Student: The target is an HNH endonuclease from Weiservirinae: MARRNLAAEQRNRLIHEAIIEHRAGGRCECDGLCGKQHDAGRCPNKQGHEALDGRRLVVSLMVLQLDEHQGEVDTNLAALCQGCVSRRRARMAALAAEADERRSVEAQHEPLFELTP

The starting nanobody, numbered sequentially along its chain, is: EVQLVESGGGLVQPGRSLTLSCAASGFTISDNYLGWYRQAPGKQRELVAAIIDDFTIYADSVKGRFTISRDNAKNSIYLQMNSLRPEDTALYYCARSISQGNFFIYVWGQGTQVTVSS

Backbone model:
């Protein structure tokens, strides 16, 4: 059912190449996005090299959308290594679960009347 | 014949502005992926700004100071460079990427020198 769109596929590949290879210089762009405090303020992992964060794998950068409520603009896209992607996703899931729990507790204690000005 | 001709470079003081132009011939820029790159002596060529259809991308070092734009009627792209710093000194290239199967081939202009010095 889905249509193949070669122009859109090529556009996306160019955007990812420009971000990964040219903007990021082949290096993970995490500056704390994953929750980990990187030694020099930015993750040292480089595309195609062994990870330097204790993971025994070859780094493969992924372009990740940071805020789901913003569009695909360059400030909302980051080239991240597997470790930083994994840590960020776990952190975001934990924050979402915590927010849901707070909303449930707050609904039980919502005031029955409004304050007057 | 596909050509990219950069112009507008020069020597300027820090904090000043320049506009670079890239005139394209032999192809229509409206259907293409174009960008500005720069290379300082002893360094690798790096992205400054690119326009890919309606998507723009900037190097972190130039965000908020540089603006890429496209004028399809003049078949040209531009780079407005504000608040120039000495570290912006480089040879600036206009480039077109062309898809060839699973690869991209870059066609480069000859470059225009920007020197920022007091």
């Amino acid at each position: 059912m889905a249509r193949r769109n070669l122009a859109a596929e090529q556009r996306n590949r160019l955007i990812h190449e420009a971000i990964i290879e040219h903007r990021a210089g082949g290096r993970c762009e995490c500056d704390g996005l994953c929750g980990k405090q990187h030694d020099a303020g930015r993750c040292p992992n480089k595309q195609g090299h062994e990870a330097l964060d204790g993971r025994r794998l070859v780094v493969s950068l992924m372009v990740l959308q940071l805020d789901e409520h913003q569009g695909e603009v360059d400030t909302n896209l980051a080239a991240l290594c597997q470790g930083c992607v994994s840590r960020r996703r776990a952190r975001m899931a934990a924050l979402a679960a915590e927010a849901d729990e707070r909303r449930s507790v707050e609904a039980q204690h919502e005031p029955l009347f409004e304050l007057t000005p | 014949e596909v050509q990219l001709v950069e112009s507008g470079g020069g020597l300027v003081q820090p904090g000043r502005s320049l506009t670079l132009s890239c005139a394209a011939s032999g192809f229509t820029i409206s259907d293409n992926y174009l960008g500005w790159y720069r290379q300082a002596p002893g360094k690798q060529r790096e992205l400054v700004a690119a326009i890919i259809d309606d998507f723009t991308i900037y190097a972190d070092s130039v965000k908020g100071r540089f603006t890429i734009s496209r004028d399809n009627a003049k078949n040209s792209i531009y780079l407005q460079m504000n608040s120039l710093r000495p570290e912006d000194t480089a040879l600036y290239y206009c480039a077109r990427s062309i898809s060839q199967g699973n690869f991209f081939i870059y066609v480069w202009g000859q470059g225009t020198q920007v020197t920022v010095s007091s």

Tutor: All structures and binding effects here are predicted from modelled interfaces, not measured.

Student: Does the variant with binder Ser99 to Arg and Gly101 to Ala retain, exceed or fall short of the starting design's binding?

Tutor: It is predicted to fall far short. In the binder's CDR3 loop, Ser99 rests against target Gln10 and Gly101 grazes target Arg13. The variant has no reliable pose, so its contacts are unknown, though an arginine near Arg13 might be repelled. The starting design remains the parent.

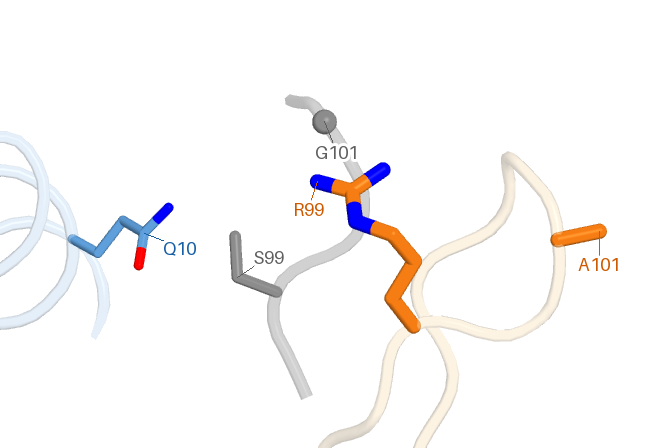
Ser99 to Arg and Gly101 to Ala with target Gln10, showing old side chains in gray, new in orange and target residues in blue. Only one of the repeated predictions is pictured each time, with dashes for its possible hydrogen bonds; some don't hold up in repeat predictions, and the text doesn't count them.

Student: Do Tyr58 to Arg and Ala59 to Gln reduce binding?

Tutor: No, predicted binding holds. Position 58 in CDR2 keeps its backbone hydrogen bond to target Asp74. Gln59 adds a hydrogen bond to the backbone of target Arg23, but binder Ile57 loses its packing there. These changes may cancel, and neither substitution is kept.

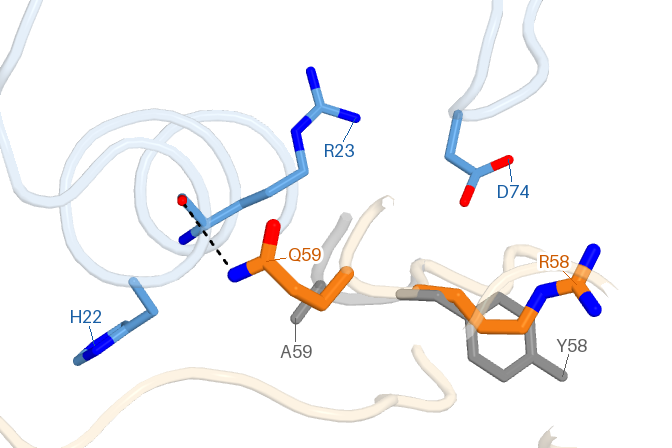
Tyr58 to Arg and Ala59 to Gln, with target His22, Arg23 and Asp74.

Student: Does the variant with Ser97 to Arg and Phe104 to His gain or lose affinity?

Tutor: It loses much of its predicted affinity and cannot be placed confidently. In the parent, Ser97 skims target Leu14, while Phe104 covers target Arg13, Leu14 and Glu17. A bulky charge and a more polar ring may both suit that leucine poorly.

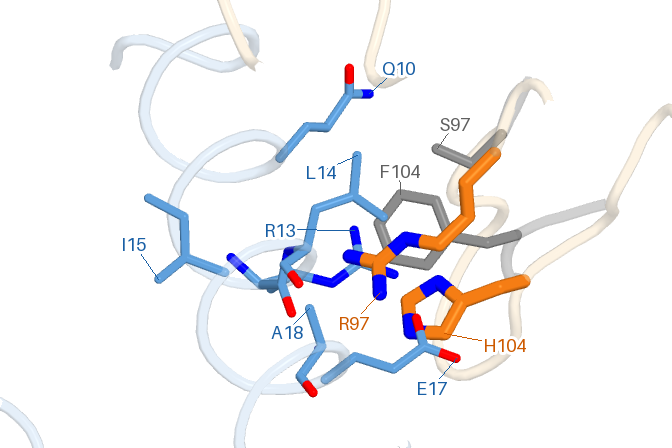
Ser97 to Arg and Phe104 to His, with target Arg13, Leu14 and Glu17.

Student: Tighter or looser binding after Ser99 to His and Tyr106 to Trp?

Tutor: Far looser, by prediction. Ser99 meets target Gln10, and Tyr106 lightly contacts target Glu17 and His22. Both replacements are larger and might crowd the target helix, but there is no dependable pose to confirm that.

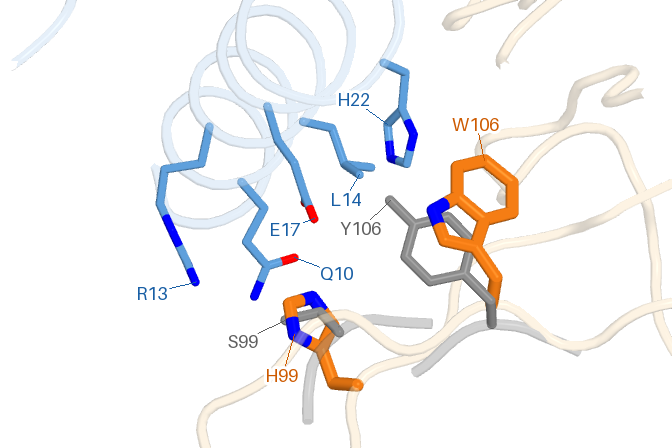
Ser99 to His and Tyr106 to Trp, with target Gln10, Glu17 and His22.

Student: Is the variant with Ile57 to His and Tyr58 to Arg going to bind worse?

Tutor: Yes, far worse in the model, with no settled placement. Arg58 is tolerated alongside Gln59, so suspicion falls on His57. Its polar ring may not reproduce the isoleucine's fit against target Arg23 and Asp74.

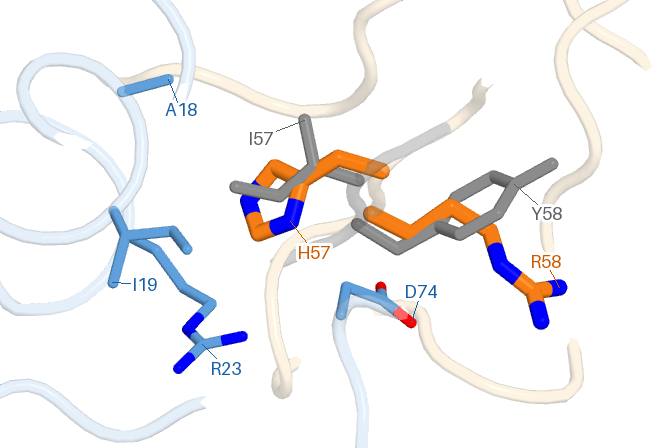
Ile57 to His and Tyr58 to Arg, with target Arg23 and Asp74.

Student: With Tyr33 to Trp and Asn102 to Asp, does binding match, exceed or fall short of the parent's?

Tutor: It is expected to fall far short. Tyr33 in CDR1 lies against target Arg11 and Leu14, whereas Asn102 only brushes target Arg13. Tryptophan may be too bulky there, although the new contacts cannot be established.

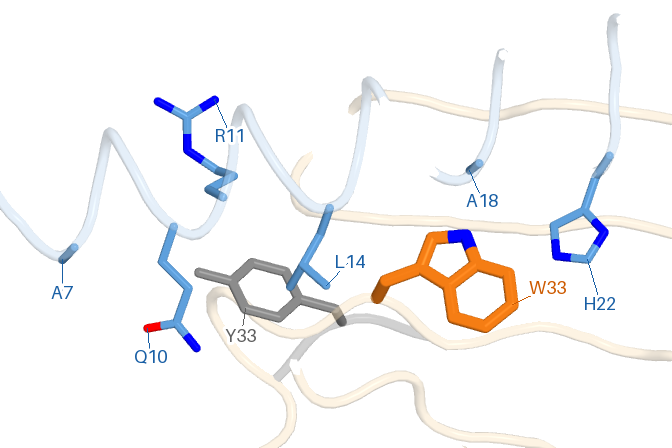
Tyr33 to Trp, with target Arg11, Leu14 and Ala18.

Student: Do Phe55 to Tyr and Phe104 to Trp reduce binding?

Tutor: Yes, predicted binding drops sharply, and no convincing pose emerges. Phe55 nestles among target Ile15, Glu72, Val73, Asp74 and Leu77, where an added hydroxyl could be hard to accommodate. A larger ring at 104 could equally disturb the fit around target Leu14.

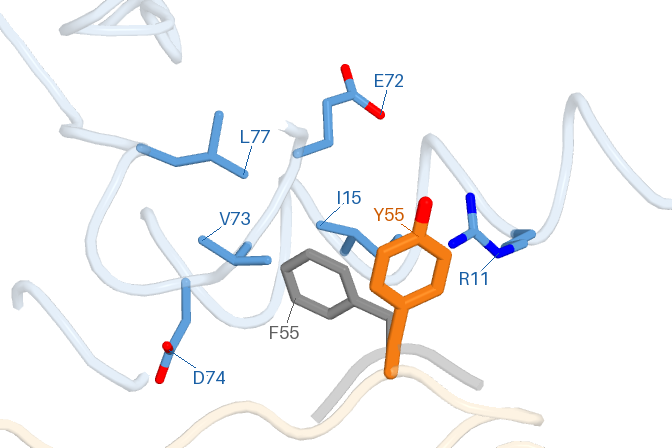
Phe55 to Tyr, with target Ile15, Glu72, Val73, Asp74 and Leu77.

Student: Is affinity gained or lost with Ile52 to Phe and Gly101 to Gln?

Tutor: A great deal is lost, as computed. Ile52 makes hydrophobic contact with target Leu14 and Ile15, and a rigid ring may not fit that space. Gln101 also adds bulk near target Arg13. The variant's placement is uncertain, and either substitution could be responsible.

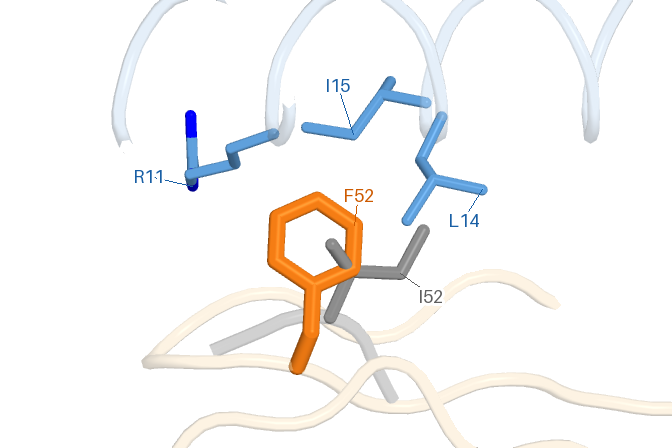
Ile52 to Phe, with target Arg11, Leu14 and Ile15.

Student: Tighter or looser after Tyr58 to Glu and Ala59 to Gln?

Tutor: Much looser in the prediction, with no trustworthy pose. This differs from the tolerated Arg58 and Gln59 variant only at 58, which implicates glutamate. The parent's backbone there bonds to target Asp74, so repulsion between the two acids is plausible.

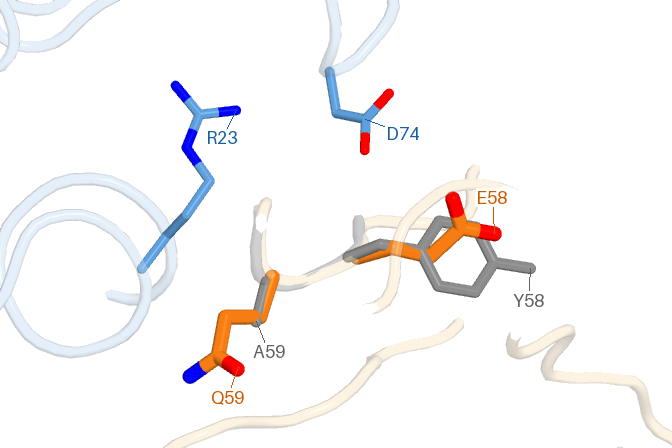
Tyr58 to Glu and Ala59 to Gln, with target Arg23 and Asp74.

Student: Will the variant with Ser97 to Gly and Gly101 to Pro bind worse?

Tutor: No, it is predicted to bind better, and it becomes the parent. Position 97 gives up its faint contact with target Leu14, while 101 goes from grazing target Arg13 to forming a backbone hydrogen bond with it. Binder Tyr37 and Ser99 gain hydrogen bonds to target His22 and Glu17 respectively, and binder Phe103 replaces Phe104 against Leu14. Glycine's freedom and proline's rigidity may together reshape CDR3.

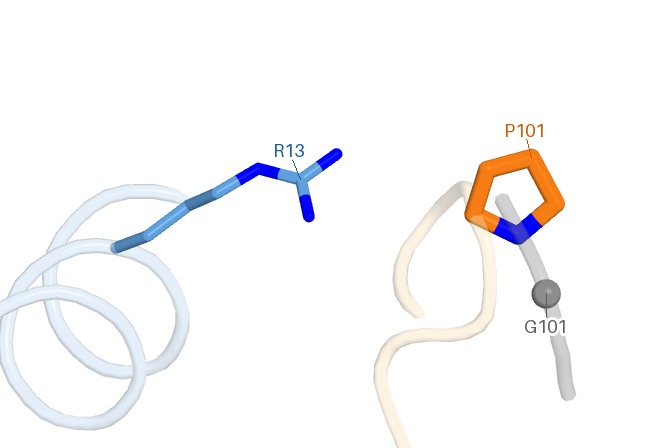
Gly101 to Pro, with target Arg13.

Student: Does the variant with Phe55 to Trp and Pro101 to Asp retain, exceed or fall short of this parent's binding?

Tutor: Its modelled binding falls far short, and its position is unresolved. Tryptophan may overfill the space by target Ile15, Val73 and Leu77. Aspartate could attract target Arg13, but it removes the proline that may hold the loop in shape.

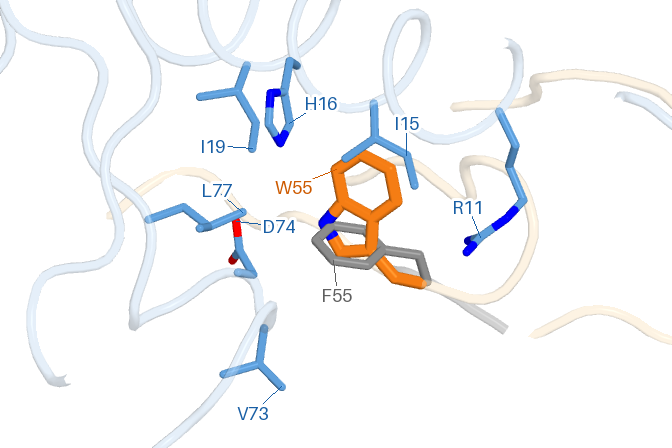
Phe55 to Trp, with target Ile15, Val73, Asp74 and Leu77.

Student: Do Tyr33 to Met, Asp53 to Glu and Asn102 to Asp reduce binding?

Tutor: No, they increase predicted binding, and all three carry forward. Tyr33 contacts target Ala18 in the parent, whereas flexible Met33 settles against target Leu14. Glu53 preserves the salt bridge to target Arg11, and position 102 stays peripheral, shifting from target Glu17 to Arg13.

Elsewhere, binder Ile57 reaches Ala18 and binder Gln100 gains a backbone hydrogen bond to Arg13, though some contacts go, including binder Ser99's bond to Glu17. No single substitution earns the credit, but Asp102's presence here suggests that Trp33 drives the earlier loss.

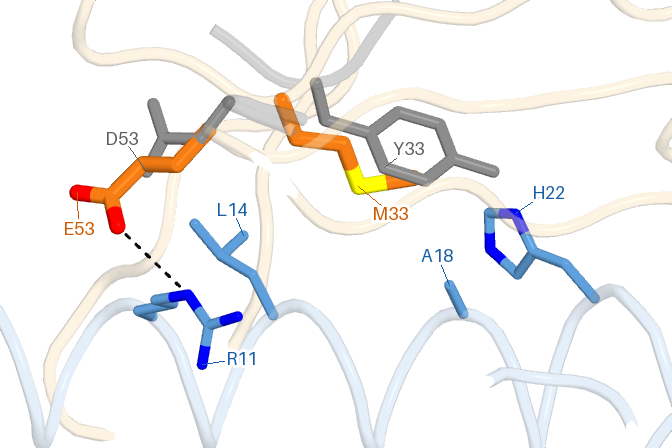
Tyr33 to Met and Asp53 to Glu, with target Arg11, Leu14 and Ala18.

Student: Does the variant with Ile57 to Asn, Gln100 to Asp and Phe104 to Lys gain or lose affinity?

Tutor: It is predicted to lose heavily, and it finds no clear pose. In the parent, Ile57 spans target Ala18, Ile19, Arg23 and Asp74, and Phe104 covers target Arg13, Leu14 and Glu17. Polar replacements probably sacrifice that packing. Gln100 bonds through its backbone, so the aspartate's role is harder to judge.

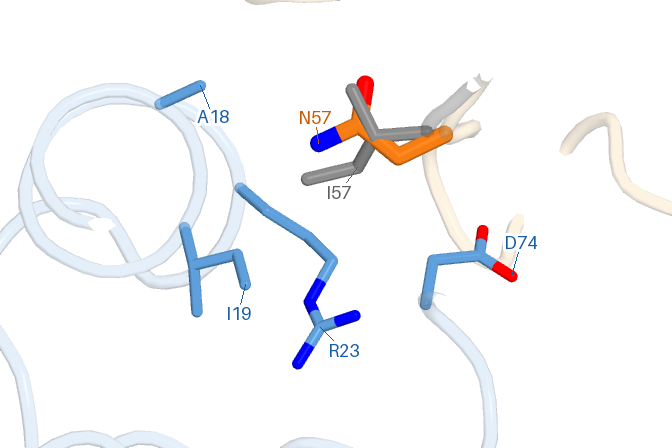
Ile57 to Asn, with target Ala18, Ile19, Arg23 and Asp74.

Student: Tighter or looser after Ser99 to Lys and Asp102 to Phe?

Tutor: Far looser, as modelled, with no reliable new contacts to inspect. Ser99 hydrogen-bonds to target Arg13, and Asp102 lies near it. Adding a positive charge while removing a negative one may be unfavorable beside that arginine.

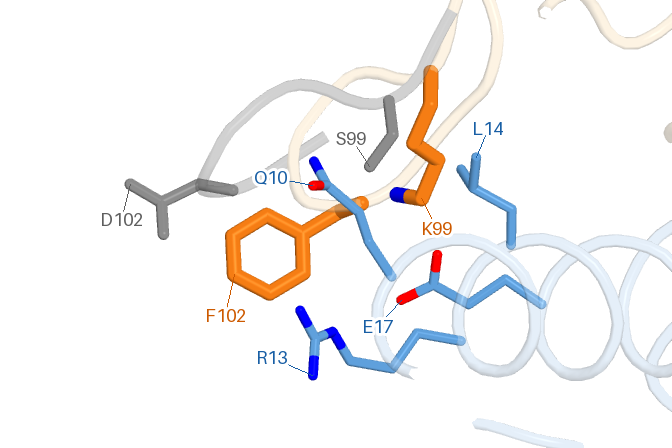
Ser99 to Lys and Asp102 to Phe, with target Arg13, Leu14 and Glu17.

Student: Is the variant with Ser99 to His and Tyr106 to Phe going to bind worse?

Tutor: Yes, it is expected to bind worse. His99 stays against target Leu14 but trades serine's hydrogen bond to target Arg13 for one to target Glu17. Phe106 still meets target His22 but, lacking the hydroxyl, loses hydrogen bonds to it and Glu17. Binder Ile57 also loses much of its packing, which may contribute.

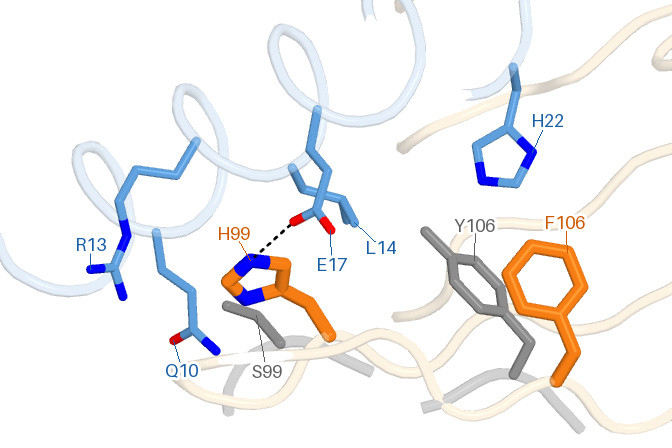
Ser99 to His and Tyr106 to Phe, with target Arg13, Leu14, Glu17 and His22.

Student: With Tyr58 to Phe and Pro101 to Leu, does binding match, exceed or fall short of the parent's?

Tutor: It falls short in the prediction. Both positions keep their backbone hydrogen bonds, to target Asp74 and Arg13 respectively, so their own contacts do not explain it. Binder Ile57 loses touch with target Ala18 and Ile19, suggesting a shift in how the nanobody sits.

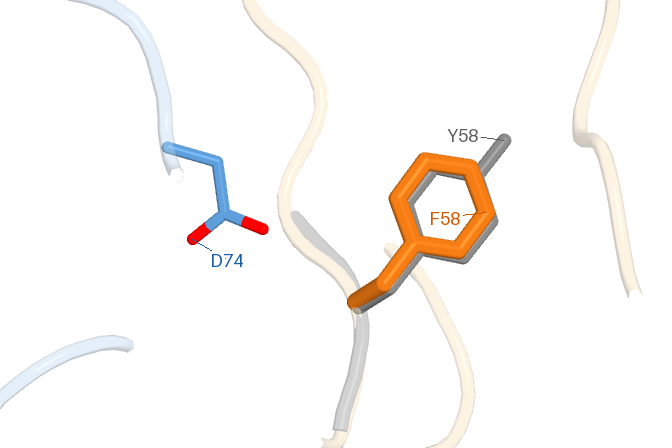
Tyr58 to Phe, with target Asp74.

Student: Do Ser99 to Val and Phe104 to Ile reduce binding?

Tutor: No, computed binding increases, and both are kept. Val99 gives up serine's hydrogen bond to target Arg13 but fits against target Gln10, Arg13 and Leu14. Ile104 leaves Arg13 while keeping Leu14 and target Glu17, and binder Tyr106 gains packing against Glu17. The two branched hydrophobic side chains may share this helix face more snugly.

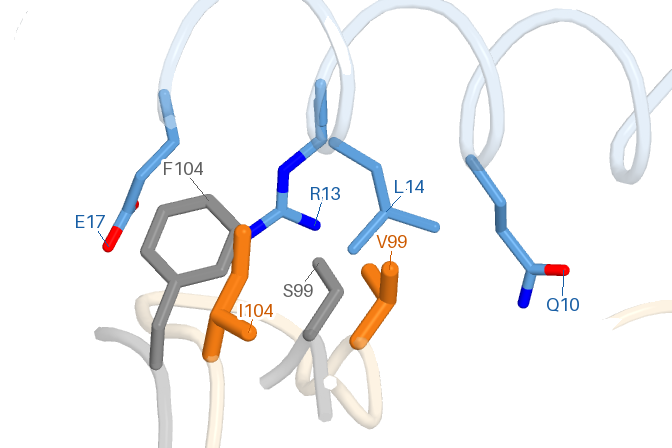
Ser99 to Val and Phe104 to Ile, with target Gln10, Arg13, Leu14 and Glu17.

Student: Which design is best overall?

Tutor: That last variant: EVQLVESGGGLVQPGRSLTLSCAASGFTISDNMLGWYRQAPGKQRELVAAIIEDFTIYADSVKGRFTISRDNAKNSIYLQMNSLRPEDTALYYCARGIVQPDFIIYVWGQGTQVTVSS

It carries Met33, Glu53, Gly97, Val99, Pro101, Asp102 and Ile104. Its predicted binding is far better than the starting design's, though confidence in its interface is moderate.

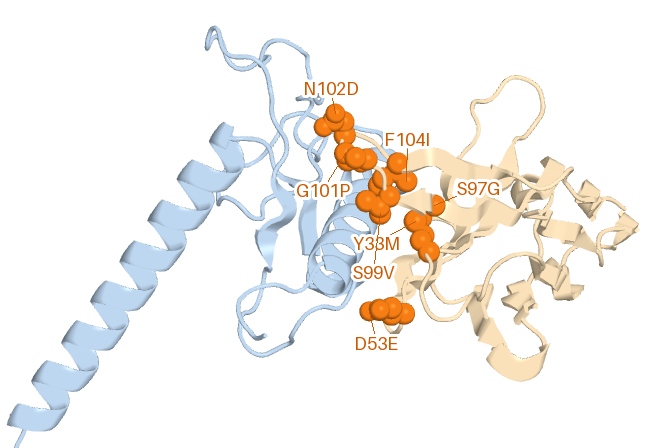
The final complex, with the target pale blue, the binder pale orange and side chains that differ from the start as orange spheres.

Student: What does this target want from a binder?

Tutor: The predictions favor moderately sized hydrophobic side chains along the target helix: binder Met33, Ile52, Val99 and Ile104 around target Leu14, and binder Ile57 against target Ala18 and Ile19. Binder Phe55 fills the site by target Ile15, Val73 and Leu77.

Around that core, they favor acids at binder 53 and 54 for target Arg11, and tyrosines at 37 and 106 to hydrogen-bond with target His22 and Glu17. Binder 58 and 100 supply backbone bonds to target Asp74 and Arg13, while Gly97 with Pro101 appears to shape CDR3.

They disfavor variants with larger rings at binder 33, 52 or 55, polar residues at 57 or 104, a positive charge or histidine at 99, glutamate at 58, or loss of Pro101. Because the substitutions come in groups, most of these individual preferences remain inferences.